Q: Which surface of the target does the binder cover?

A: The minibinder lies across several strands of a DUF4189 domain-containing protein from Pseudomonadota, reaching the neighbouring glycine-rich loops and the end of a helix. All structures and outcomes here come from computation, with nothing measured experimentally.

Q: The target sequence is: MKTTVFLAVWLAASMGSAGAAAQTRCPSGVQAGGAQCLPDDEAAAPPRPTGEWVKTWGAMVSSNAGRGAWTSSGKTTEEAAREDALGKCRATGVRDCVVDMAYFNQCAAVAGANGGKAGSIDTGKDESVASQRAVESCEKKAGSKCSVLFVECSRPLFVKY

The starting binder is: GPVTSAALFNRMSAFLQEGLRAFERERRRFGADSPEGRRRRAELLRRFVPEFRRRFRGASPATLEWIIRRLAAAAA

Predicted structure:
Amino acid sequence: MKTTVFLAVWLAASMGSAGAAAQTRCPSGVQAGGAQCLPDDEAAAPPRPTGEWVKTWGAMVSSNAGRGAWTSSGKTTEEAAREDALGKCRATGVRDCVVDMAYFNQCAAVAGANGGKAGSIDTGKDESVASQRAVESCEKKAGSKCSVLFVECSRPLFVKY
Amino acid sequence: GPVTSAALFNRMSAFLQEGLRAFERERRRFGADSPEGRRRRAELLRRFVPEFRRRFRGASPATLEWIIRRLAAAAA
Repeated sequence: MKTTVFLAVWLAASMGSAGAAAQTRCPSGVQAGGAQCLPDDEAAAPPRPTGEWVKTWGAMVSSNAGRGAWTSSGKTTEEAAREDALGKCRATGVRDCVVDMAYFNQCAAVAGANGGKAGSIDTGKDESVASQRAVESCEKKAGSKCSVLFVECSRPLFVKY
Repeated sequence: GPVTSAALFNRMSAFLQEGLRAFERERRRFGADSPEGRRRRAELLRRFVPEFRRRFRGASPATLEWIIRRLAAAAA
């Protein structure tokens, strides 16, 4: 006799609509397809992009004998960045131009030790991070105070179709 | 002070190379160890430094002094 009462309680519990409120994807009175009620699998194609982001490259060139440094940024290929910075160095009559690094979609900074010695180059996501890293590397290498000599960024470029 | 831009630094590097070449020309004309050669290079340095400071006032003091120290070393 206790089993029959248990089955009736089970049938009444299964009619509870509390679960329906927890799974409602469209609140009552909200039209399907509106901003508040979109299908989970809406197959609507995303808007067609009007362009694309492309990498831009920079390069750092110096004289191997420490006569100076030159830089490029905003180039669409690594080779163009290297060639541009080398060209700037060579145009001044320097014969020992060396590419120290190439980078893309970030910033590069050069720091130099007080006293005029060559320093360090480093990169980072922005001017501040690149500058901080360059100074830290320079001070560790030199054992003395360093300062930022310059910083430059080569940032992604949006190219329209 | 302000951070020196890469474009400004490239122009400063070009000026440094002109200075280094001027000192090298004096060394070829008068010899590296001649008293006259040293005097002429010192005179060139005294003309280069004020022009450099004037032309590149937009650069940070650290960058200006770094390049001036390199010019002075090359003149010696």

In the first trial, what do the binder mutations glutamine 17 to tryptophan and arginine 21 to proline do?

A: The modelled interaction gets weaker, so the start remains the working design. In the binder's first helix, Gln17 hydrogen-bonds to the target backbone at Arg67, and Arg21 does so at Thr92. The variant has no reliable placement. Proline may disrupt the helix and tryptophan may crowd the site, but their effects cannot be separated.

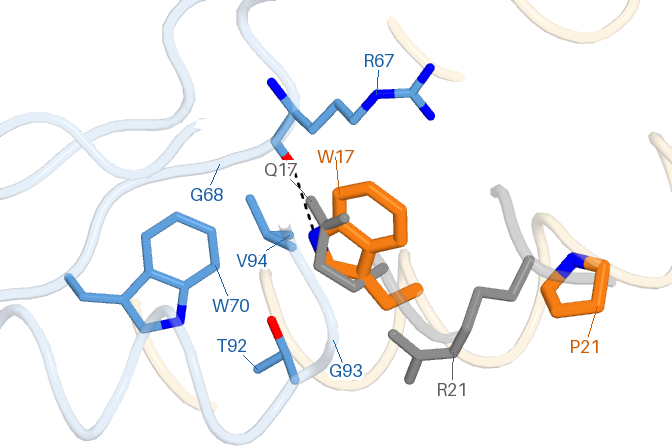
Glutamine 17 to tryptophan and arginine 21 to proline near target Arg67 and Thr92, with old side chains gray, new ones orange and target residues blue. These views use one predicted model apiece and draw its polar contacts as dashes; the description keeps to bonds found in a majority of the models.

Q: What about alanine 14 to aspartate with leucine 20 to valine?

A: The modelled interaction gets much stronger, and both mutations enter the working design. In the first helix, Ala14 only grazes target Thr92, whereas Asp14 rests against it and hydrogen-bonds to target Trp70, whose ring NH suits a carboxylate. The shorter Val20 largely withdraws from target Arg67, which binder Leu16 now contacts. The new bond is a plausible cause, though neither mutation is tested alone.

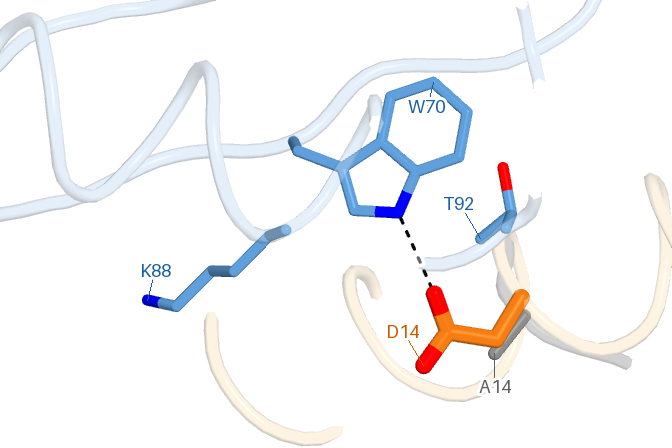
Alanine 14 to aspartate, beside target Trp70, Lys88 and Thr92.

Q: And asparagine 10 to phenylalanine with arginine 70 to tryptophan?

A: This pair greatly weakens the modelled interaction and is dropped. Binder Asn10 lies against target Trp70 and bonds to the backbone of target Thr71, while Arg70, in the binder's third helix, bonds to the target backbone at Gly66 and Gly116. Aromatic rings probably cannot reproduce these polar contacts, and the variant's position is uncertain.

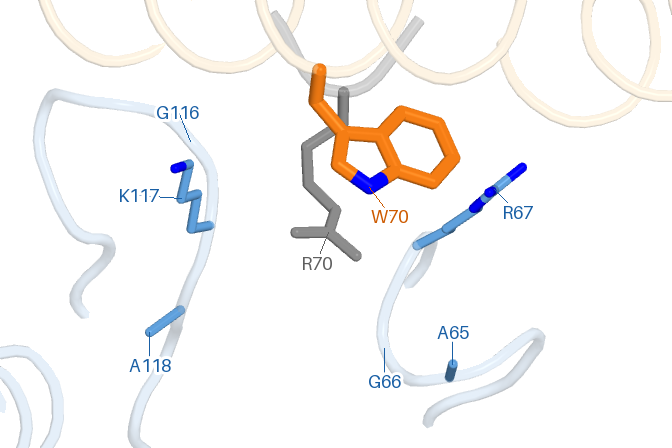
Arginine 70 to tryptophan, overlaid on the earlier pose near target Gly66 and Gly116.

Q: How do serine 13 to glutamine and arginine 69 to alanine fare?

A: The modelled interaction is about the same, so the working design stays. Binder Gln13 keeps serine's bond to the backbone of target Ala69. The binder's own Ala69 still touches target Gly115 but misses Gly116. Nearby, binder Arg70 trades a backbone bond at target Gly66 for one at Arg67, so gains and losses may cancel.

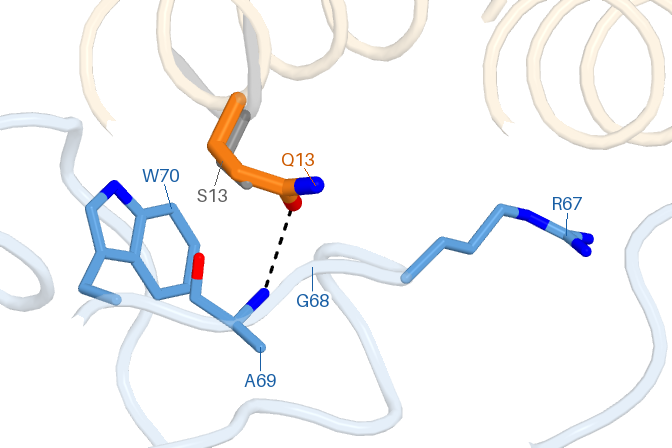
Serine 13 to glutamine, with target Gly68, Ala69 and Trp70.

Q: What does alanine 6 to arginine do alone?

A: It makes the modelled interaction weaker and is not kept. Ala6, in the first helix, sits against target Phe150 and Glu152. Arginine retains both, adding a salt bridge to Glu152 and a hydrogen bond to target Ser73. These gains do not explain the outcome; perhaps fitting a long side chain here carries a cost.

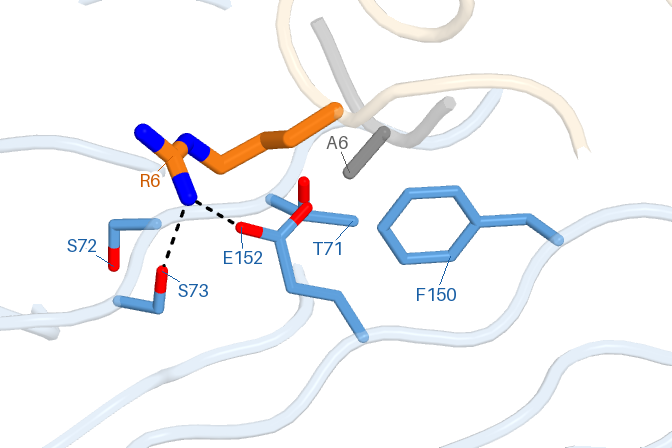
Alanine 6 to arginine, among target Ser73, Phe150 and Glu152.

Q: What follows from aspartate 14 to alanine with tryptophan 66 to phenylalanine?

A: The modelled interaction weakens, so Asp14 and Trp66 stay. Alanine gives up the hydrogen bond to target Trp70. In the third helix, Phe66 meets the same target residues as tryptophan: Gly112, Gly116 and Leu149. That points toward the lost bond, although the smaller ring could also matter.

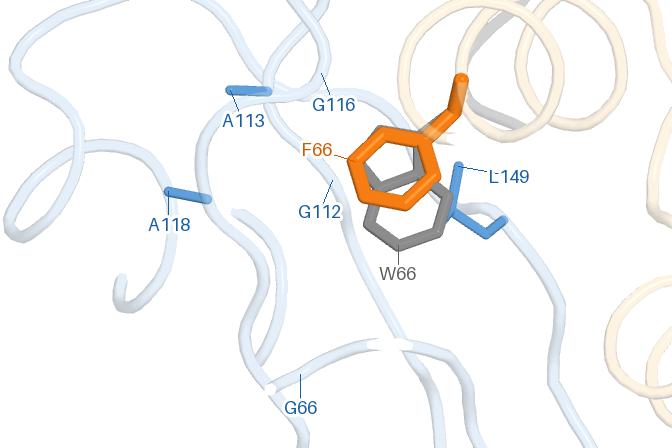
Tryptophan 66 to phenylalanine, near target Gly112, Gly116 and Leu149.

Q: And valine 3 to asparagine together with asparagine 10 to leucine?

A: A much weaker modelled interaction rules this pair out. Val3, in the binder's opening loop, normally covers target Phe150 and Val151, a nonpolar patch less suited to asparagine. Leucine is close to Asn10 in size, but its side chain cannot bond to the backbone of target Thr71. With no dependable structure for this complex, either could be responsible.

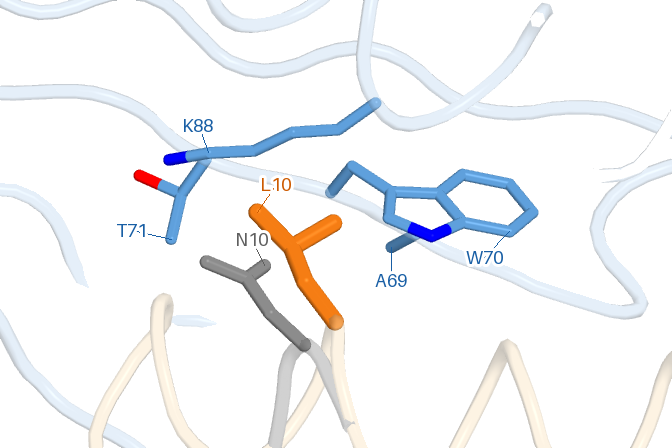
Asparagine 10 to leucine, superimposed on the earlier pose beside target Trp70 and Thr71.

Q: What happens with threonine 63 to alanine?

A: The modelled interaction gets stronger, and Ala63 joins the working design. Thr63, in the third helix, touches target Leu149 and hydrogen-bonds to its backbone, while alanine hardly reaches it. Losing contact does not account for a gain. One possibility is that alanine, which favors helices more than threonine does, steadies this segment.

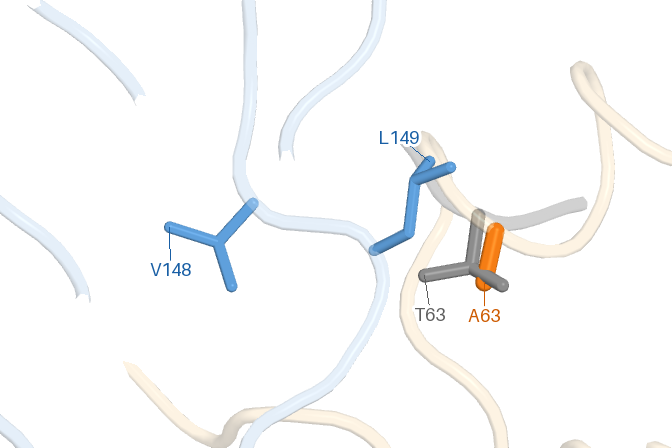
Threonine 63 to alanine, next to target Val148 and Leu149.

Q: How about phenylalanine 9 to valine with arginine 69 to methionine?

A: Together they weaken the modelled interaction, and neither is retained. From the first helix, Phe9 spans target Ala69, Leu149 and Phe150. Valine reaches only Phe150, which binder Ala6 stops touching. Met69 lies against target Gly115 and Gly116 but lacks arginine's bond to the backbone of target Asn114. Either loss may contribute.

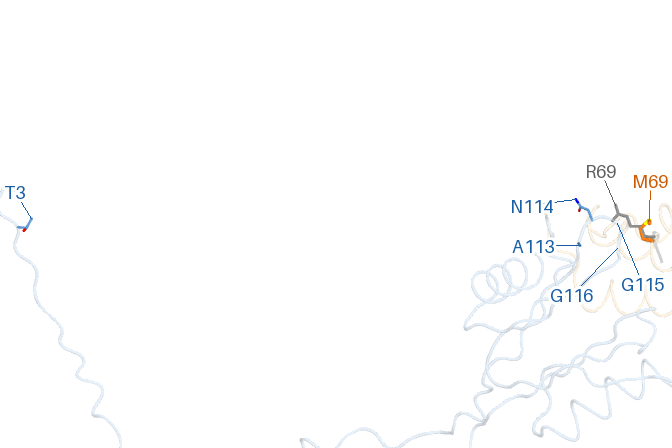
Arginine 69 to methionine, along target Asn114, Gly115 and Gly116.

Q: What comes of asparagine 10 to phenylalanine with valine 20 to glutamate?

A: The modelled interaction becomes far weaker, leaving the working design as it is. No trustworthy placement emerges. Binder Val20 only brushes target Arg67, whereas Asn10 bonds to both backbone and side chain of target Thr71. All three variants replacing Asn10 fare badly, suggesting that its amide matters, though each carries a second mutation.

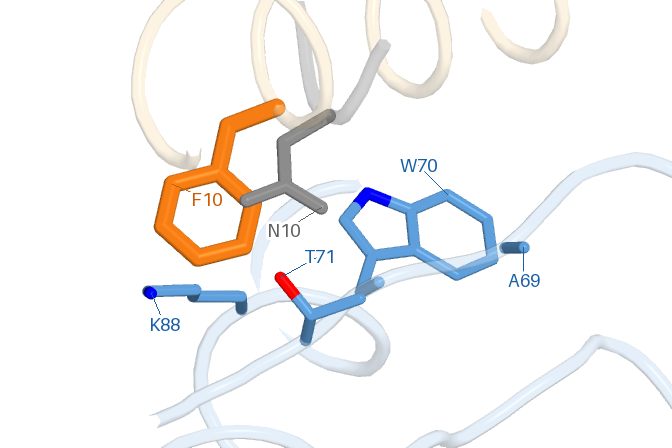
Asparagine 10 to phenylalanine, laid over the earlier pose near target Trp70 and Thr71.

Q: And phenylalanine 9 to aspartate with alanine 73 to leucine?

A: These make the modelled interaction much weaker and are discarded. Binder Ala73 has no consistent target contact, while Phe9 covers the nonpolar patch around target Leu149 and Phe150. Burying a charge there is probably costly, although the variant cannot be positioned well enough to show this.

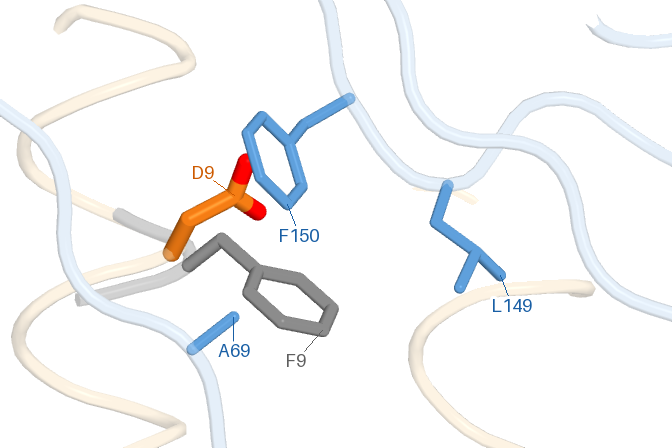
Phenylalanine 9 to aspartate, overlaid on the earlier pose with target Ala69, Leu149 and Phe150.

Q: What do glycine 58 to asparagine and arginine 69 to aspartate change?

A: The modelled interaction holds roughly steady, and the pair is not adopted. Binder position 58, in a loop, makes no lasting target contact either way. Asp69 bonds to the target backbone at Gly115 in place of arginine's bond at Asn114, so this site seems to tolerate either charge.

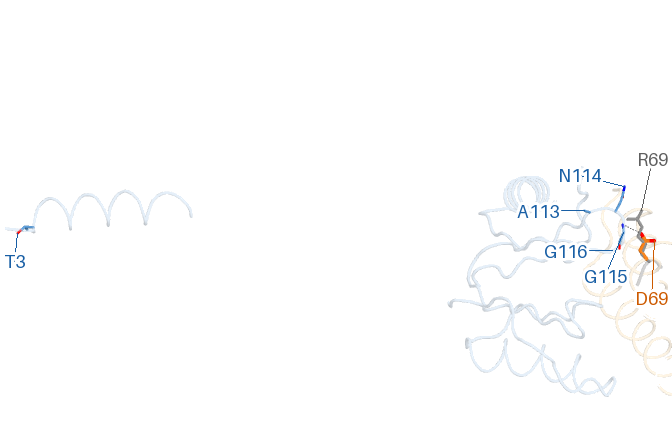
Arginine 69 to aspartate, beside target Asn114 and Gly115.

Q: How does alanine 6 to histidine turn out?

A: The modelled interaction gets much weaker, so Ala6 remains. Histidine still touches target Phe150 and Glu152, but binder Val3 loses target Phe150 and Val151, and binder Phe9 loses target Leu149. Although the third helix gains some contacts, the ring may push its neighbours off the strand. Alongside the arginine result, this suggests that position 6 needs to be small.

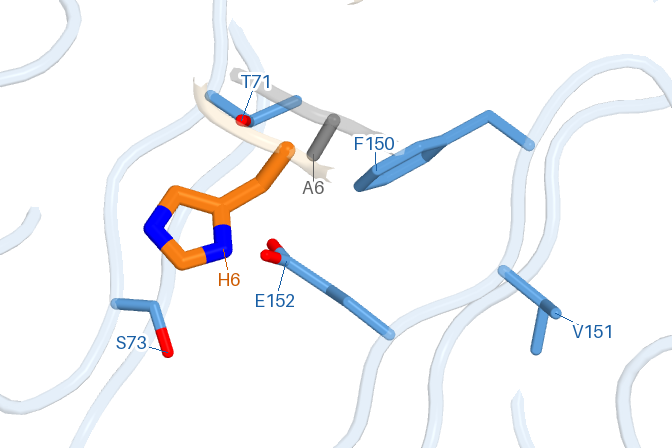
Alanine 6 to histidine, with target Phe150, Val151 and Glu152.

Q: What about valine 3 to methionine plus glutamate 24 to aspartate?

A: There is little change in the modelled interaction, and the working design stands. Met3 keeps target Val151 and exchanges Phe150 for Val148, apparently one nonpolar contact for another. At binder position 24, neither acid steadily engages the target.

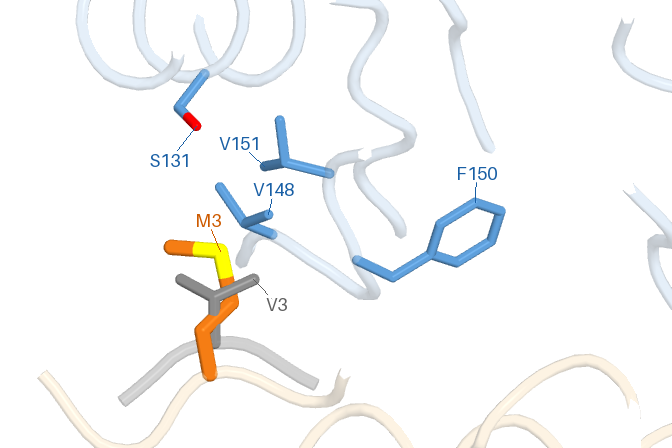
Valine 3 to methionine, near target Val148, Phe150 and Val151.

Q: And phenylalanine 9 to glutamate with glutamate 24 to leucine?

A: The modelled interaction weakens sharply, and both are set aside. The variant finds no convincing position on the target. Since binder Glu24 has no regular partner there, the likelier cause is replacing the ring of Phe9 with a charge against target Ala69, Leu149 and Phe150.

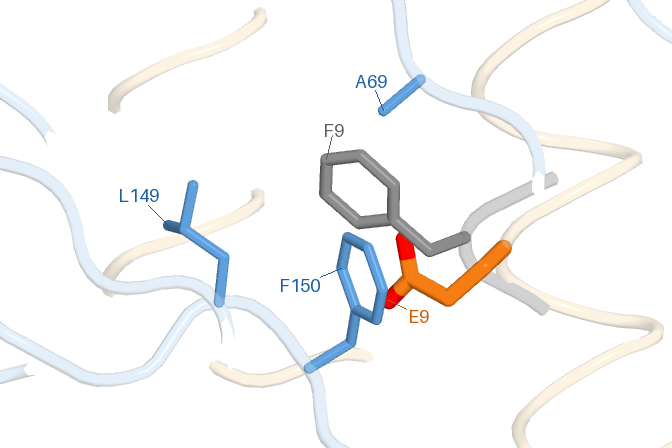
Phenylalanine 9 to glutamate, superimposed on the earlier pose by target Ala69, Leu149 and Phe150.

Q: What results from arginine 69 to glutamate with alanine 73 to glutamate?

A: The modelled interaction strengthens, and the working design takes both third-helix mutations. Glu69 bonds to the target backbone at Gly115, replacing arginine's bond at Asn114. Unlike alanine, Glu73 just reaches target Arg67 and Lys117, whose positive charges may attract it. Asp69 makes the same Gly115 bond in a variant with no gain, so that bond alone seems an insufficient explanation.

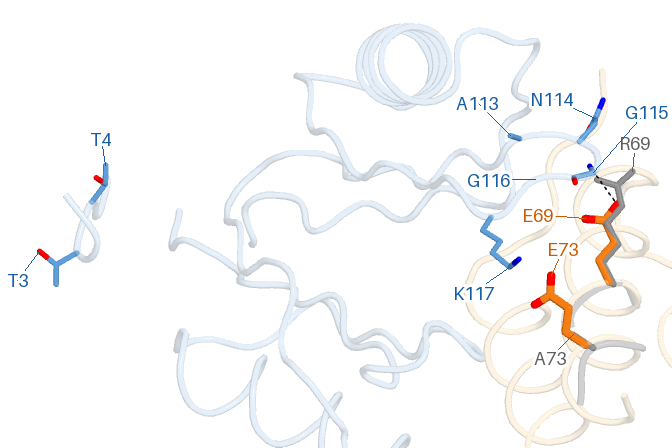
Arginine 69 to glutamate and alanine 73 to glutamate, near target Asn114, Gly115 and Lys117.

Q: What does leucine 16 to glycine do?

A: It leaves the modelled interaction weaker, so Leu16 is kept. Glycine loses leucine's contact with target Arg67, and binder Gln17 loses its bond to that residue's backbone. New contacts with Arg67 from binder Arg70 and Ala74 apparently fail to compensate. Glycine may also loosen the first helix.

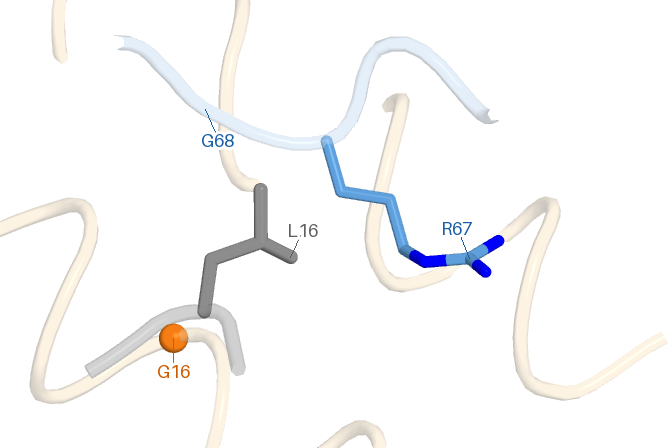
Leucine 16 to glycine, beside target Arg67 and Gly68.

Q: And phenylalanine 9 to valine on its own?

A: The modelled interaction gets far weaker, and Phe9 stays. Valine again holds target Phe150 but misses Ala69 and Leu149. Binder Val3 and Ala6 also lose Phe150, and binder Glu69 loses its bond to target Gly115, although binder Ala63 now meets Leu149. This single mutation suggests that the large ring helps seat the wider interface.

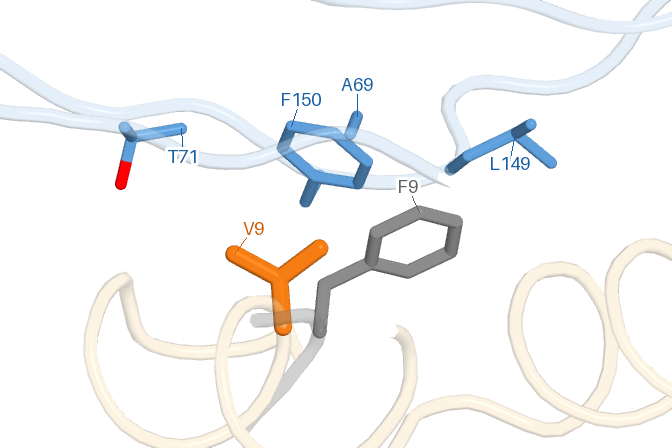
Phenylalanine 9 to valine, among target Ala69, Leu149 and Phe150.

Q: How does serine 60 to methionine fare?

A: It weakens the modelled interaction greatly and is not carried forward. Ser60, in a binder loop, lightly touches target Val148 and Leu149. Methionine makes no stable target contact, and binder Val3 loses target Phe150. Such small changes hardly explain so large an effect; serine may help shape the turn into the third helix.

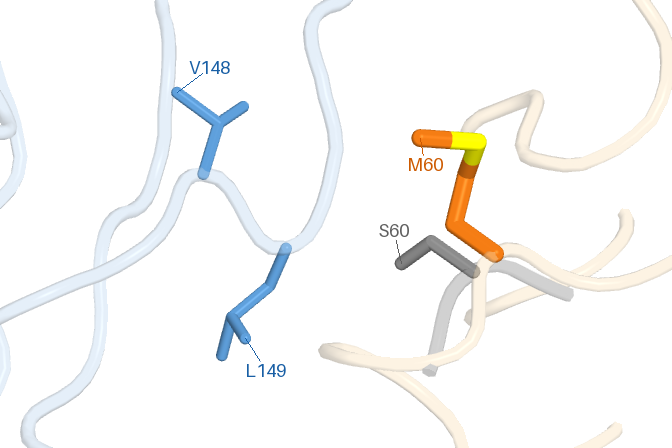
Serine 60 to methionine, near target Val148 and Leu149.

Q: Which design comes out best overall?

A: The working design carrying alanine 14 to aspartate, leucine 20 to valine, threonine 63 to alanine, arginine 69 to glutamate and alanine 73 to glutamate. Its modelled interaction is much stronger than that of the start, and its interface is predicted with confidence.

Its sequence is: GPVTSAALFNRMSDFLQEGVRAFERERRRFGADSPEGRRRRAELLRRFVPEFRRRFRGASPAALEWIIERLAEAAA

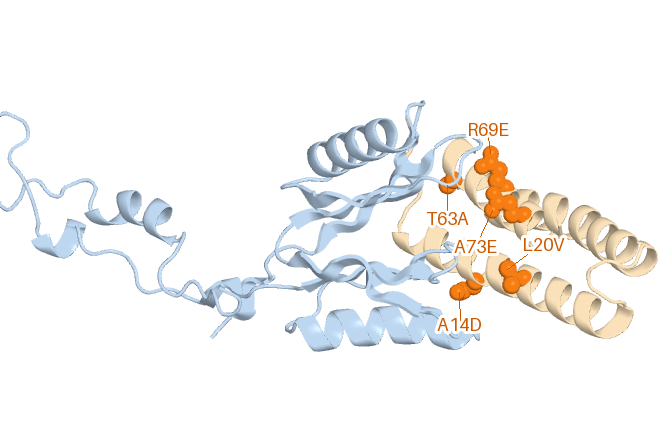
The whole final complex, with the target pale blue, the binder pale orange and side chains that differ from the start as orange spheres.

Q: What does this target want from a binder?

A: The predictions favor a first helix with a nonpolar end and a polar middle. Binder Phe9 supplies a large ring over target Ala69, Leu149 and Phe150, supported by a small Ala6 and a nonpolar residue at position 3. Binder Asn10, Ser13 and Asp14 hydrogen-bond along the target strand from Ala69 to Thr71. Further along, binder Leu16 rests on target Arg67, while Gln17 and Arg21 bond to the target backbone.

In the binder's third helix, they favor Ala63, Trp66 against target Leu149, and the glutamate pair at 69 and 73, with Ser60 in the preceding loop. They disfavor bulk at 6, a smaller or charged residue at 9, glycine at 16 and methionine at 60. On the less direct evidence of paired mutations, they also disfavor nonpolar replacements for Asn10 and proline within the first helix.